Interviewer: The starting design is an 87-residue minibinder against prolyl aminopeptidase from Actinomycetes.

The target sequence is: MTDWNQGIIDEFRATGGTVTNFGRGLVLLHHRGAKSGTERVSPVAAIRESDDAWFVAASKGGAPDNPAWFHNLLAHPDVEIETPDDGTVAVHAVRLEGVERDEAWERFKERSEGFRSYEAKTTRTIPVLRLSRVES

The binder sequence is: MLSDEEIRRRLIRLIKTDPEAKKLLRDFAIAWEDGDDSVNEKLDELEEYVKSVSSELAAEDEERLERIFNEVVGELLKDYYFGNFSN

Here is the predicted structure of the unmutated complex.
């Protein structure tokens, strides 16, 4: 049995960020377990806000709980992402609030109907994090 | 003997219309988005379910079915995560 996530990670790295079915819409998020400290790499949908920032949404398919990587980023916000255009970038994660969160979330919903569906299925306000480039 | 295209079509139709298959795809998508080690288990559960409800798919060569199944799931996961996999 092929490891699903490792297959995506391998393709991302081999192509410089282009993944079958996802195009160039993913980043590889390096995150550390909030409790365990174990480092993980996860493919995550991202919207590039600017030369120095990306958004990620903790939609988890509309499930009632936030994903593990969201909790990990809140606990350990200084991480790296592998990006299609800029390679590996050191970033600092900040949870968006209020209008900033709402505006970022609208961009995810404009990108696909799937994100609109996720919002309809959950009562939680789906968090959006800004990942801002830092000089490391 | 079904063609690759017919297998693909049957898988897409089944997963999009069968309530249990839709649930299993959702479970897989949630595990994938979570970065959870169980993602491969969820993928296997969906494949086994599909084979359990379609004797034609179950009769196909295992390696060929798995290849096409994984391609279909990738397309549906894209729609689920970024696109129009809803209802």
């Amino acid at each position: 049995m092929t490891d699903w996530n490792q297959g995506i990670i391998d393709e991302f790295r081999a192509t410089g960020g282009t993944v079958t079915n996802f195009g160039r819409g993913l980043v590889l998020l390096h995150h550390r377990g909030a409790k365990s400290g174990t480092e993980r790499v996860s493919p995550v949908a991202a919207i590039r806000e600017s030369d120095d920032a990306w958004f990620v949404a903790a939609s988890k398919g509309g499930a009632p709980d936030n994903p593990a990587w969201f909790h990990n980023l809140l606990a350990h916000p200084d991480v790296e992402i592998e990006t299609p255009d800029d390679g590996t970038v050191a970033v600092h994660a900040v949870r968006l609030e209020g209008v900033e969160r709402d505006e970022a979330w609208e961009r995810f919903k404009e990108r696909s109907e799937g994100f609109r569906s996720y919002e309809a299925k959950t009562t939680r306000t789906i968090p959006v994090l800004r990942l801002s480039r830092v000089e490391s | 003997m079904l063609s690759d295209e017919e297998i693909r079509r049957r898988l897409i139709r089944l997963i999009k219309t069968d309530p249990e298959a839709k649930k299993l795809l959702r479970d897989f998508a949630i595990a994938w988005e979570d970065g959870d080690d169980s993602v491969n288990e969820k993928l296997d559960e969906l494949e086994e379910y599909v084979k359990s409800v379609s004797s034609e798919l179950a009769a196909e060569d295992e390696e060929r079915l798995e290849r096409i199944f994984n391609e279909v799931v990738g397309e549906l996961l894209k729609d689920y995560y970024f696109g129009n996999f809803s209802n």

How does the binder sit on the target?

Designer: Its helices 2, 3 and 5 surround the target's W4, using F28, W32, V39, L43, V73 and L77. Binder I30, E33 and D34 gather at the target's K60 loop, and binder D37 pairs with target R40. At the end of helix 5, binder Y80, Y81 and F82 meet a patch comprising target F22, A45, S112 and Y118. All structures and outcomes here are computed predictions, not measurements.

Interviewer: How does the binder substitution E75Q affect the thermodynamic favourability of binding?

Designer: It is predicted to stay about the same. Glutamate and glutamine at this helix 5 position both just graze target N21, so the negative charge seems to contribute little. The starting design stays.

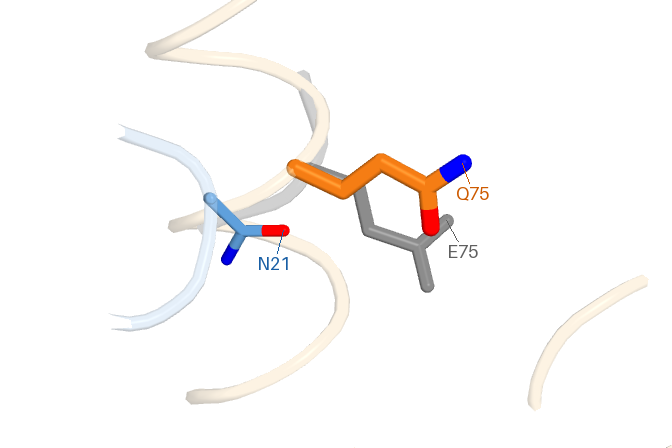
Binder E75Q beside target N21, with the old side chain gray, the new one orange and the target blue. In every panel, a dashed line is a polar contact in that particular model; the text follows the consensus of the predictions, so the two can differ.

Interviewer: Gain, loss or no change from D34Q/Y81I?

Designer: Essentially no predicted change, so neither is kept. In binder helix 2, Q34 gives up aspartate's salt bridge to target K60 and hydrogen bond to the target's A68 backbone. Binder I81 loses the backbone hydrogen bond to target Y118. New contacts, binder W32 with target P43 and binder K78 with target F22, may compensate.

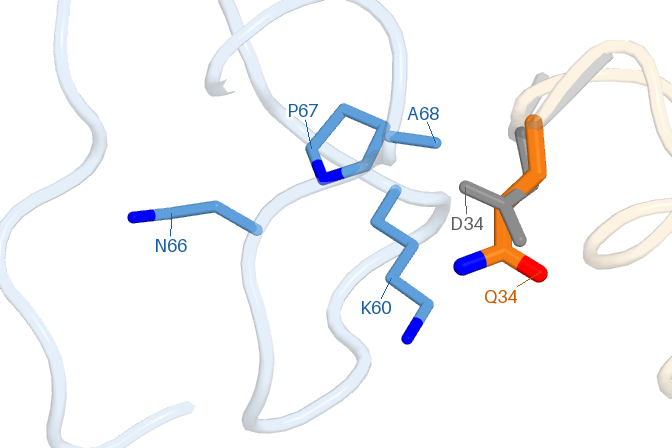
Binder D34Q with target K60, N66, P67 and A68.

Interviewer: Does I30S/E75T make the binder stick better?

Designer: No, predicted binding is worse, and the mutant cannot be placed reliably on the target. Binder I30 normally rests against target K60 and A63. A small, polar serine may fail to cover that surface, though its effect cannot be separated from that of E75T.

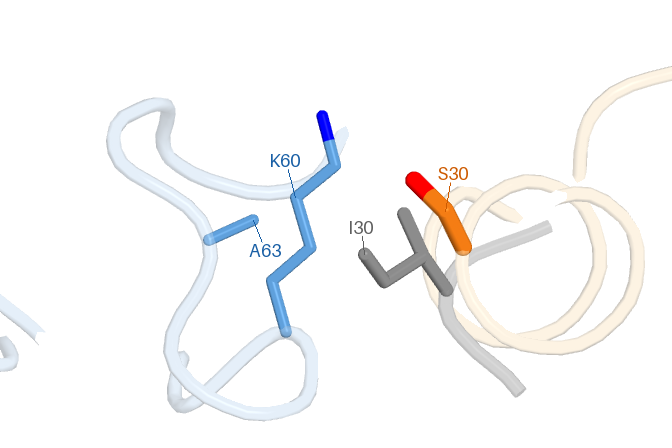
Binder I30S with target K60 and A63.

Interviewer: Does Y81V disrupt association with the target?

Designer: No, it is predicted to promote association, and this becomes the best design so far. Valine drops tyrosine's contact with target A45 but keeps the backbone hydrogen bond to target Y118. Binder F82 now leans on target S112, while binder W32 loses contact with target W4. Perhaps the smaller side chain lets the end of helix 5 settle better.

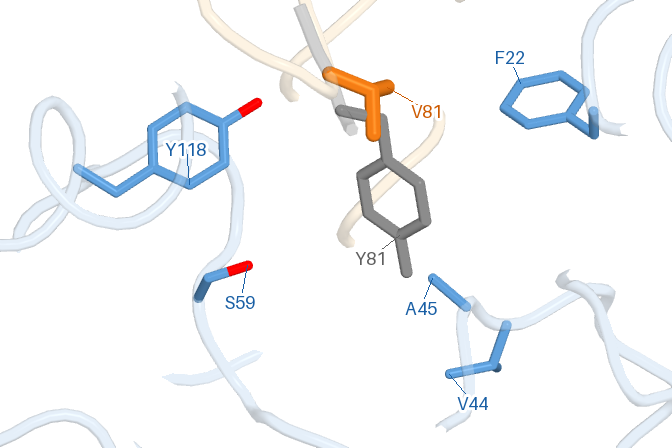
Binder Y81V with target F22, V44, A45, S59 and Y118.

Interviewer: Is the D34E/E75K mutant a worse binder than the best design so far?

Designer: Yes, it is predicted to bind worse. Binder E34 keeps the salt bridge to target K60 and reaches target P67, but the hydrogen bonds to target A68 disappear. Aspartate's shorter reach may suit this loop better. Binder K75 still only brushes target N21, yet its reversed charge could also matter.

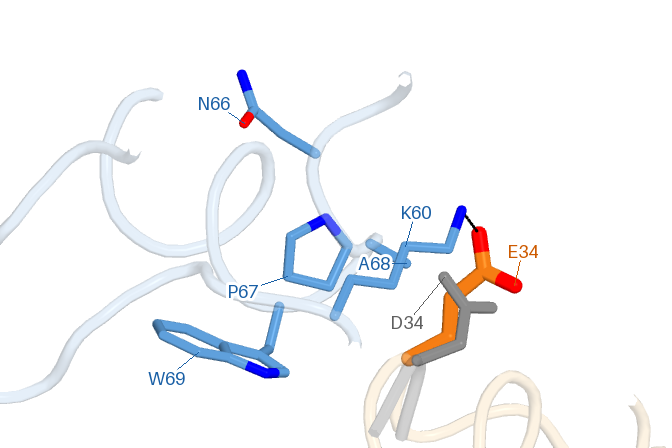
Binder D34E with target K60, N66, P67, A68 and W69.

Interviewer: Would W32M hurt how the binder sticks?

Designer: Yes, it is predicted to hurt badly. Binder W32, in helix 2, hydrogen-bonds to target N5 and nestles against target I8, F22 and P43. A flexible methionine plausibly cannot replace a broad, rigid ring there, although the mutant has no dependable bound structure to confirm this.

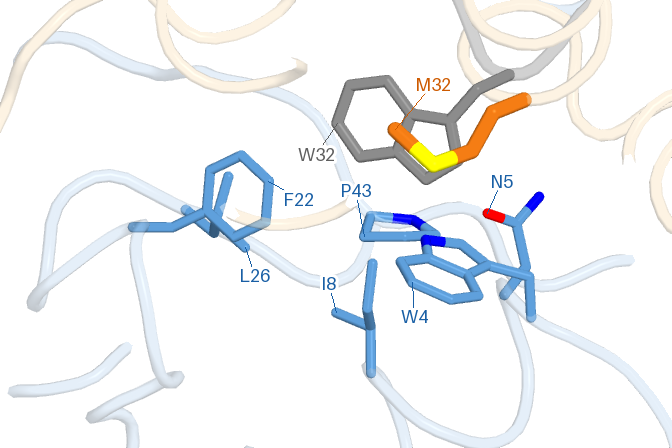
Binder W32M with target W4, N5, I8, F22, L26 and P43.

Interviewer: What does E33F/V81I do to the favourability of binding?

Designer: It falls sharply in the prediction, and the binding arrangement becomes uncertain. Beforehand, binder E33 lies along target K60 and bonds through its backbone to target W69, as binder V81 does to target Y118. A bulky phenylalanine may fit poorly against the target's K60 loop, but either substitution could contribute.

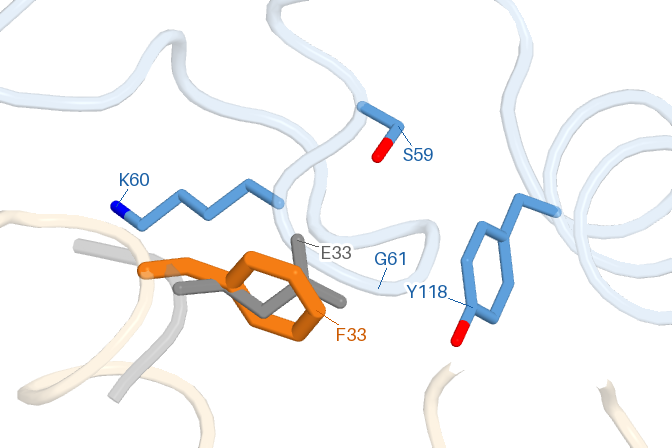
Binder E33F with target S59, K60, G61 and Y118.

Interviewer: Is Y80F a gain, a loss or neither?

Designer: Neither, by the prediction, so it is set aside. Both rings rest on target G61, and the backbone hydrogen bond to target Y118 survives, suggesting that the hydroxyl is dispensable. Elsewhere, binder R26 approaches the similarly charged target K121, and binder N40 loses contact with target D3.

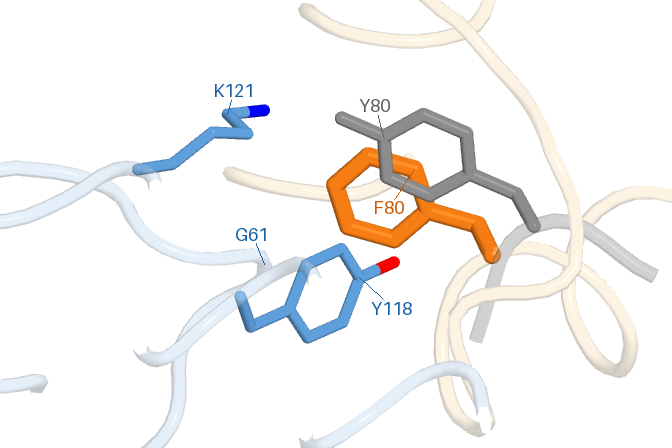
Binder Y80F with target G61, Y118 and K121.

Interviewer: Does L25F/R26K improve the binder's hold?

Designer: No, the modelled hold weakens. Neither helix 2 position touches the target consistently, before or after, so the contacts do not explain the loss.

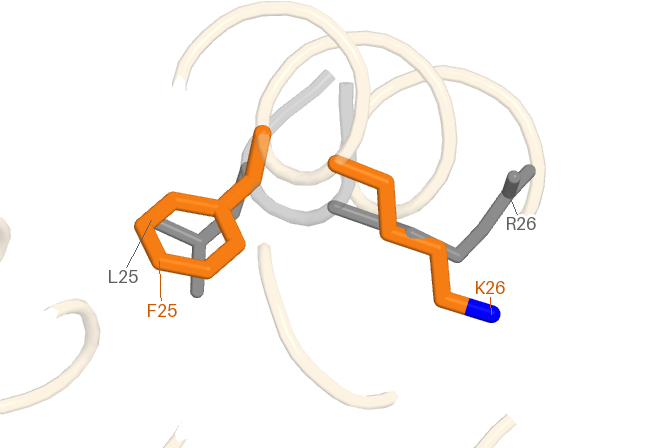
Binder L25F/R26K, with no target residue near enough to draw.

Interviewer: Does F82Y interfere with association?

Designer: No, predicted association improves, and F82Y joins Y81V in the best design so far. The residue keeps its contacts with target F22, S112 and F115, including the backbone hydrogen bond to S112, and adds target A45 and R111. Tyrosine seems to suit a site that is aromatic on one side and polar on another.

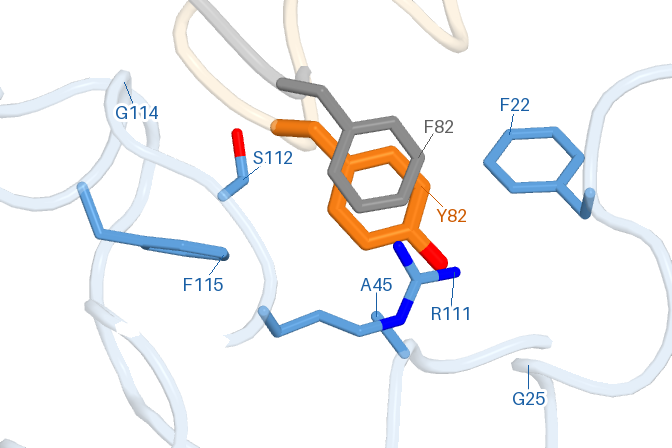
Binder F82Y with target F22, A45, R111, S112 and F115.

Interviewer: Does W32F/Y80F leave it a worse binder?

Designer: No, it is predicted to bind better, and both are carried forward. Binder F32 gives up target F22 and the hydrogen bond to target N5, but keeps target I8 and P43 and gains target W4. Binder F80 has the same contacts as tyrosine. Since Y80F alone is neutral in an earlier design, the new ring at 32 is the likelier cause, though it is never tested alone.

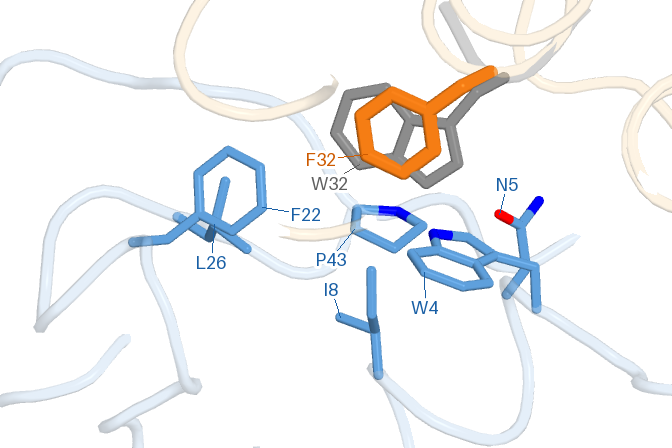
Binder W32F with target W4, N5, I8, F22, L26 and P43.

Interviewer: Would E33M hurt binding?

Designer: Yes, it is expected to. Methionine lies against target K60 and G61 and keeps the backbone hydrogen bond to target W69. However, it loses glutamate's hydrogen bonds to the target backbone at K60 and G61, and nonpolar contact apparently does not repay that loss.

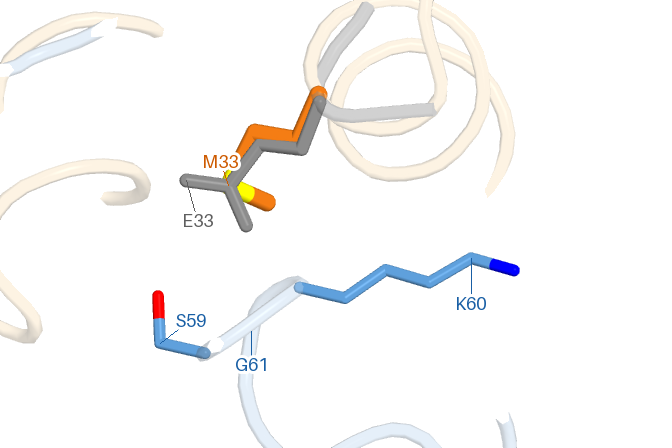
Binder E33M with target S59, K60 and G61.

Interviewer: How does the favourability of binding respond to D37K/V81M?

Designer: It is computed to go down. Lysine in the binder's loop removes the salt bridge to target R40, while binder M81 keeps target F22 and adds target V44. Other contacts shift too: some form, but binder E33 loses hydrogen bonds to target K60 and W69. The charge reversal is a plausible cause, though not an isolated one.

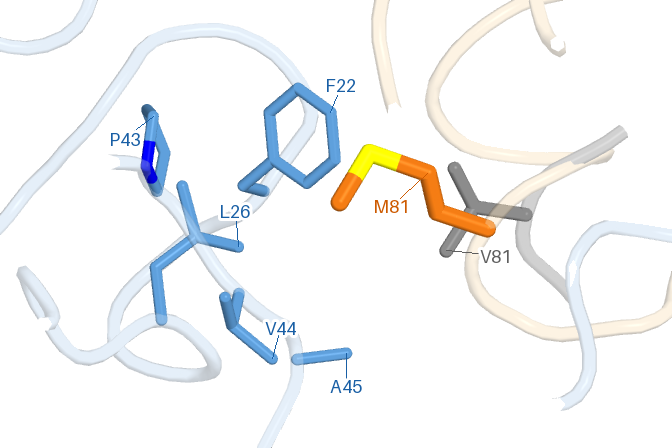
Binder V81M with target F22, L26, P43, V44 and A45.

Interviewer: Gain, loss or no change from D44E?

Designer: No real predicted change, so it is not adopted here. The longer side chain in binder helix 3 just reaches target M1, whereas aspartate has no lasting contact. Meanwhile, binder Y82 loses its packing against target R111.

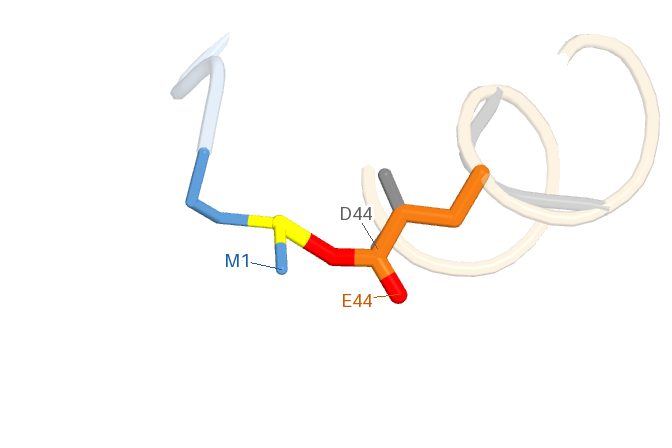
Binder D44E with target M1.

Interviewer: Does E33M/N87D make the binder stick better?

Designer: No, predicted binding stays roughly level, and the pair is not kept. Binder M33 again loses the hydrogen bonds to target K60 and G61, but D87, at the binder's tail, turns a faint contact with target K121 into a salt bridge. Because E33M alone is worse, N87D appears to compensate, probably through that charge pair.

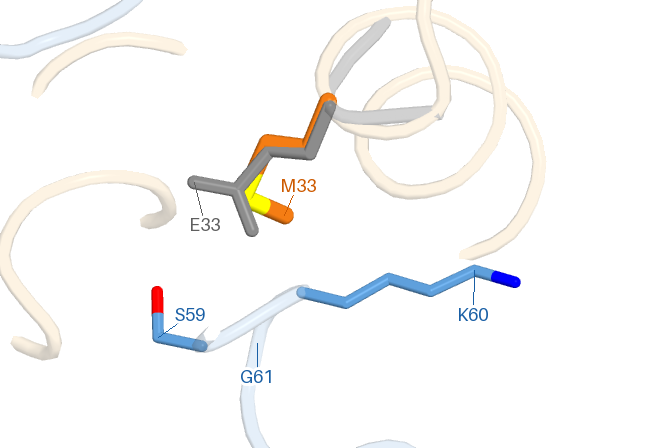
Binder E33M beside target S59, K60 and G61.

Interviewer: Does D36S/D44E disrupt association?

Designer: No, association is predicted to strengthen, and both are kept. Binder loop residue 36 loses its glancing contact with target N5, binder E44 now rests against target M1, and binder D34 gains packing with target A68. D44E alone is neutral, so the gain seems to need D36S, by itself or in partnership. Removing a charge from this acidic stretch may help it settle.

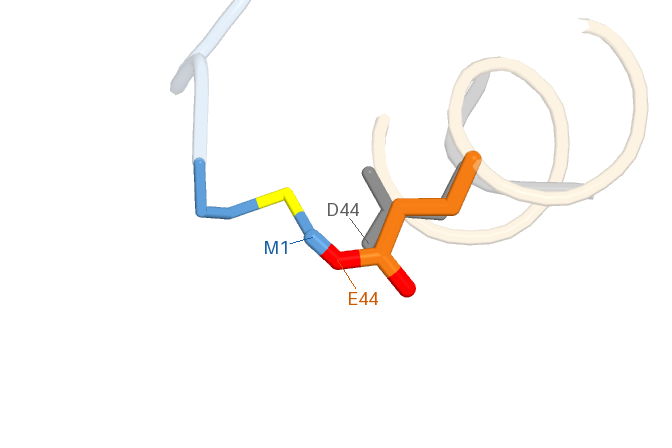
Binder D44E beside target M1.

Interviewer: Which design is best overall?

Designer: That last mutant, which carries W32F/D36S/D44E/Y80F/Y81V/F82Y. It is predicted to bind far better than the starting design, and its interface is modelled with confidence.

Its sequence is: MLSDEEIRRRLIRLIKTDPEAKKLLRDFAIAFEDGSDSVNEKLEELEEYVKSVSSELAAEDEERLERIFNEVVGELLKDFVYGNFSN

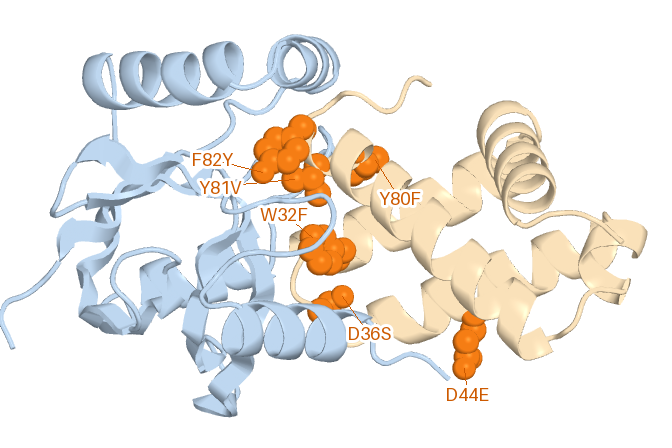
The whole final complex, with the target pale blue, the binder pale orange and the side chains that differ from the start as orange spheres.

Interviewer: What does this target want from a binder?

Designer: The predictions favor a hydrophobic cradle for target W4, built from binder F28, F32, V39, L43, V73 and L77, with an aromatic ring at 32. At the end of helix 5, they favor a compact valine at 81 and a tyrosine at 82 that spans target F22, F115 and R111. Binder position 80 accepts tyrosine or phenylalanine.

They also favor well-placed acids: binder E33 and D34 against the target's K60 and A68 loops, and binder D37 opposite target R40. Serine at binder position 36 does well together with glutamate at 44.

They argue against methionine at binder position 32, or at 33 without compensation. The pairs I30S/E75T, D34E/E75K, L25F/R26K, D37K/V81M and especially E33F/V81I are also predicted to weaken binding, though the blame within each pair remains unresolved.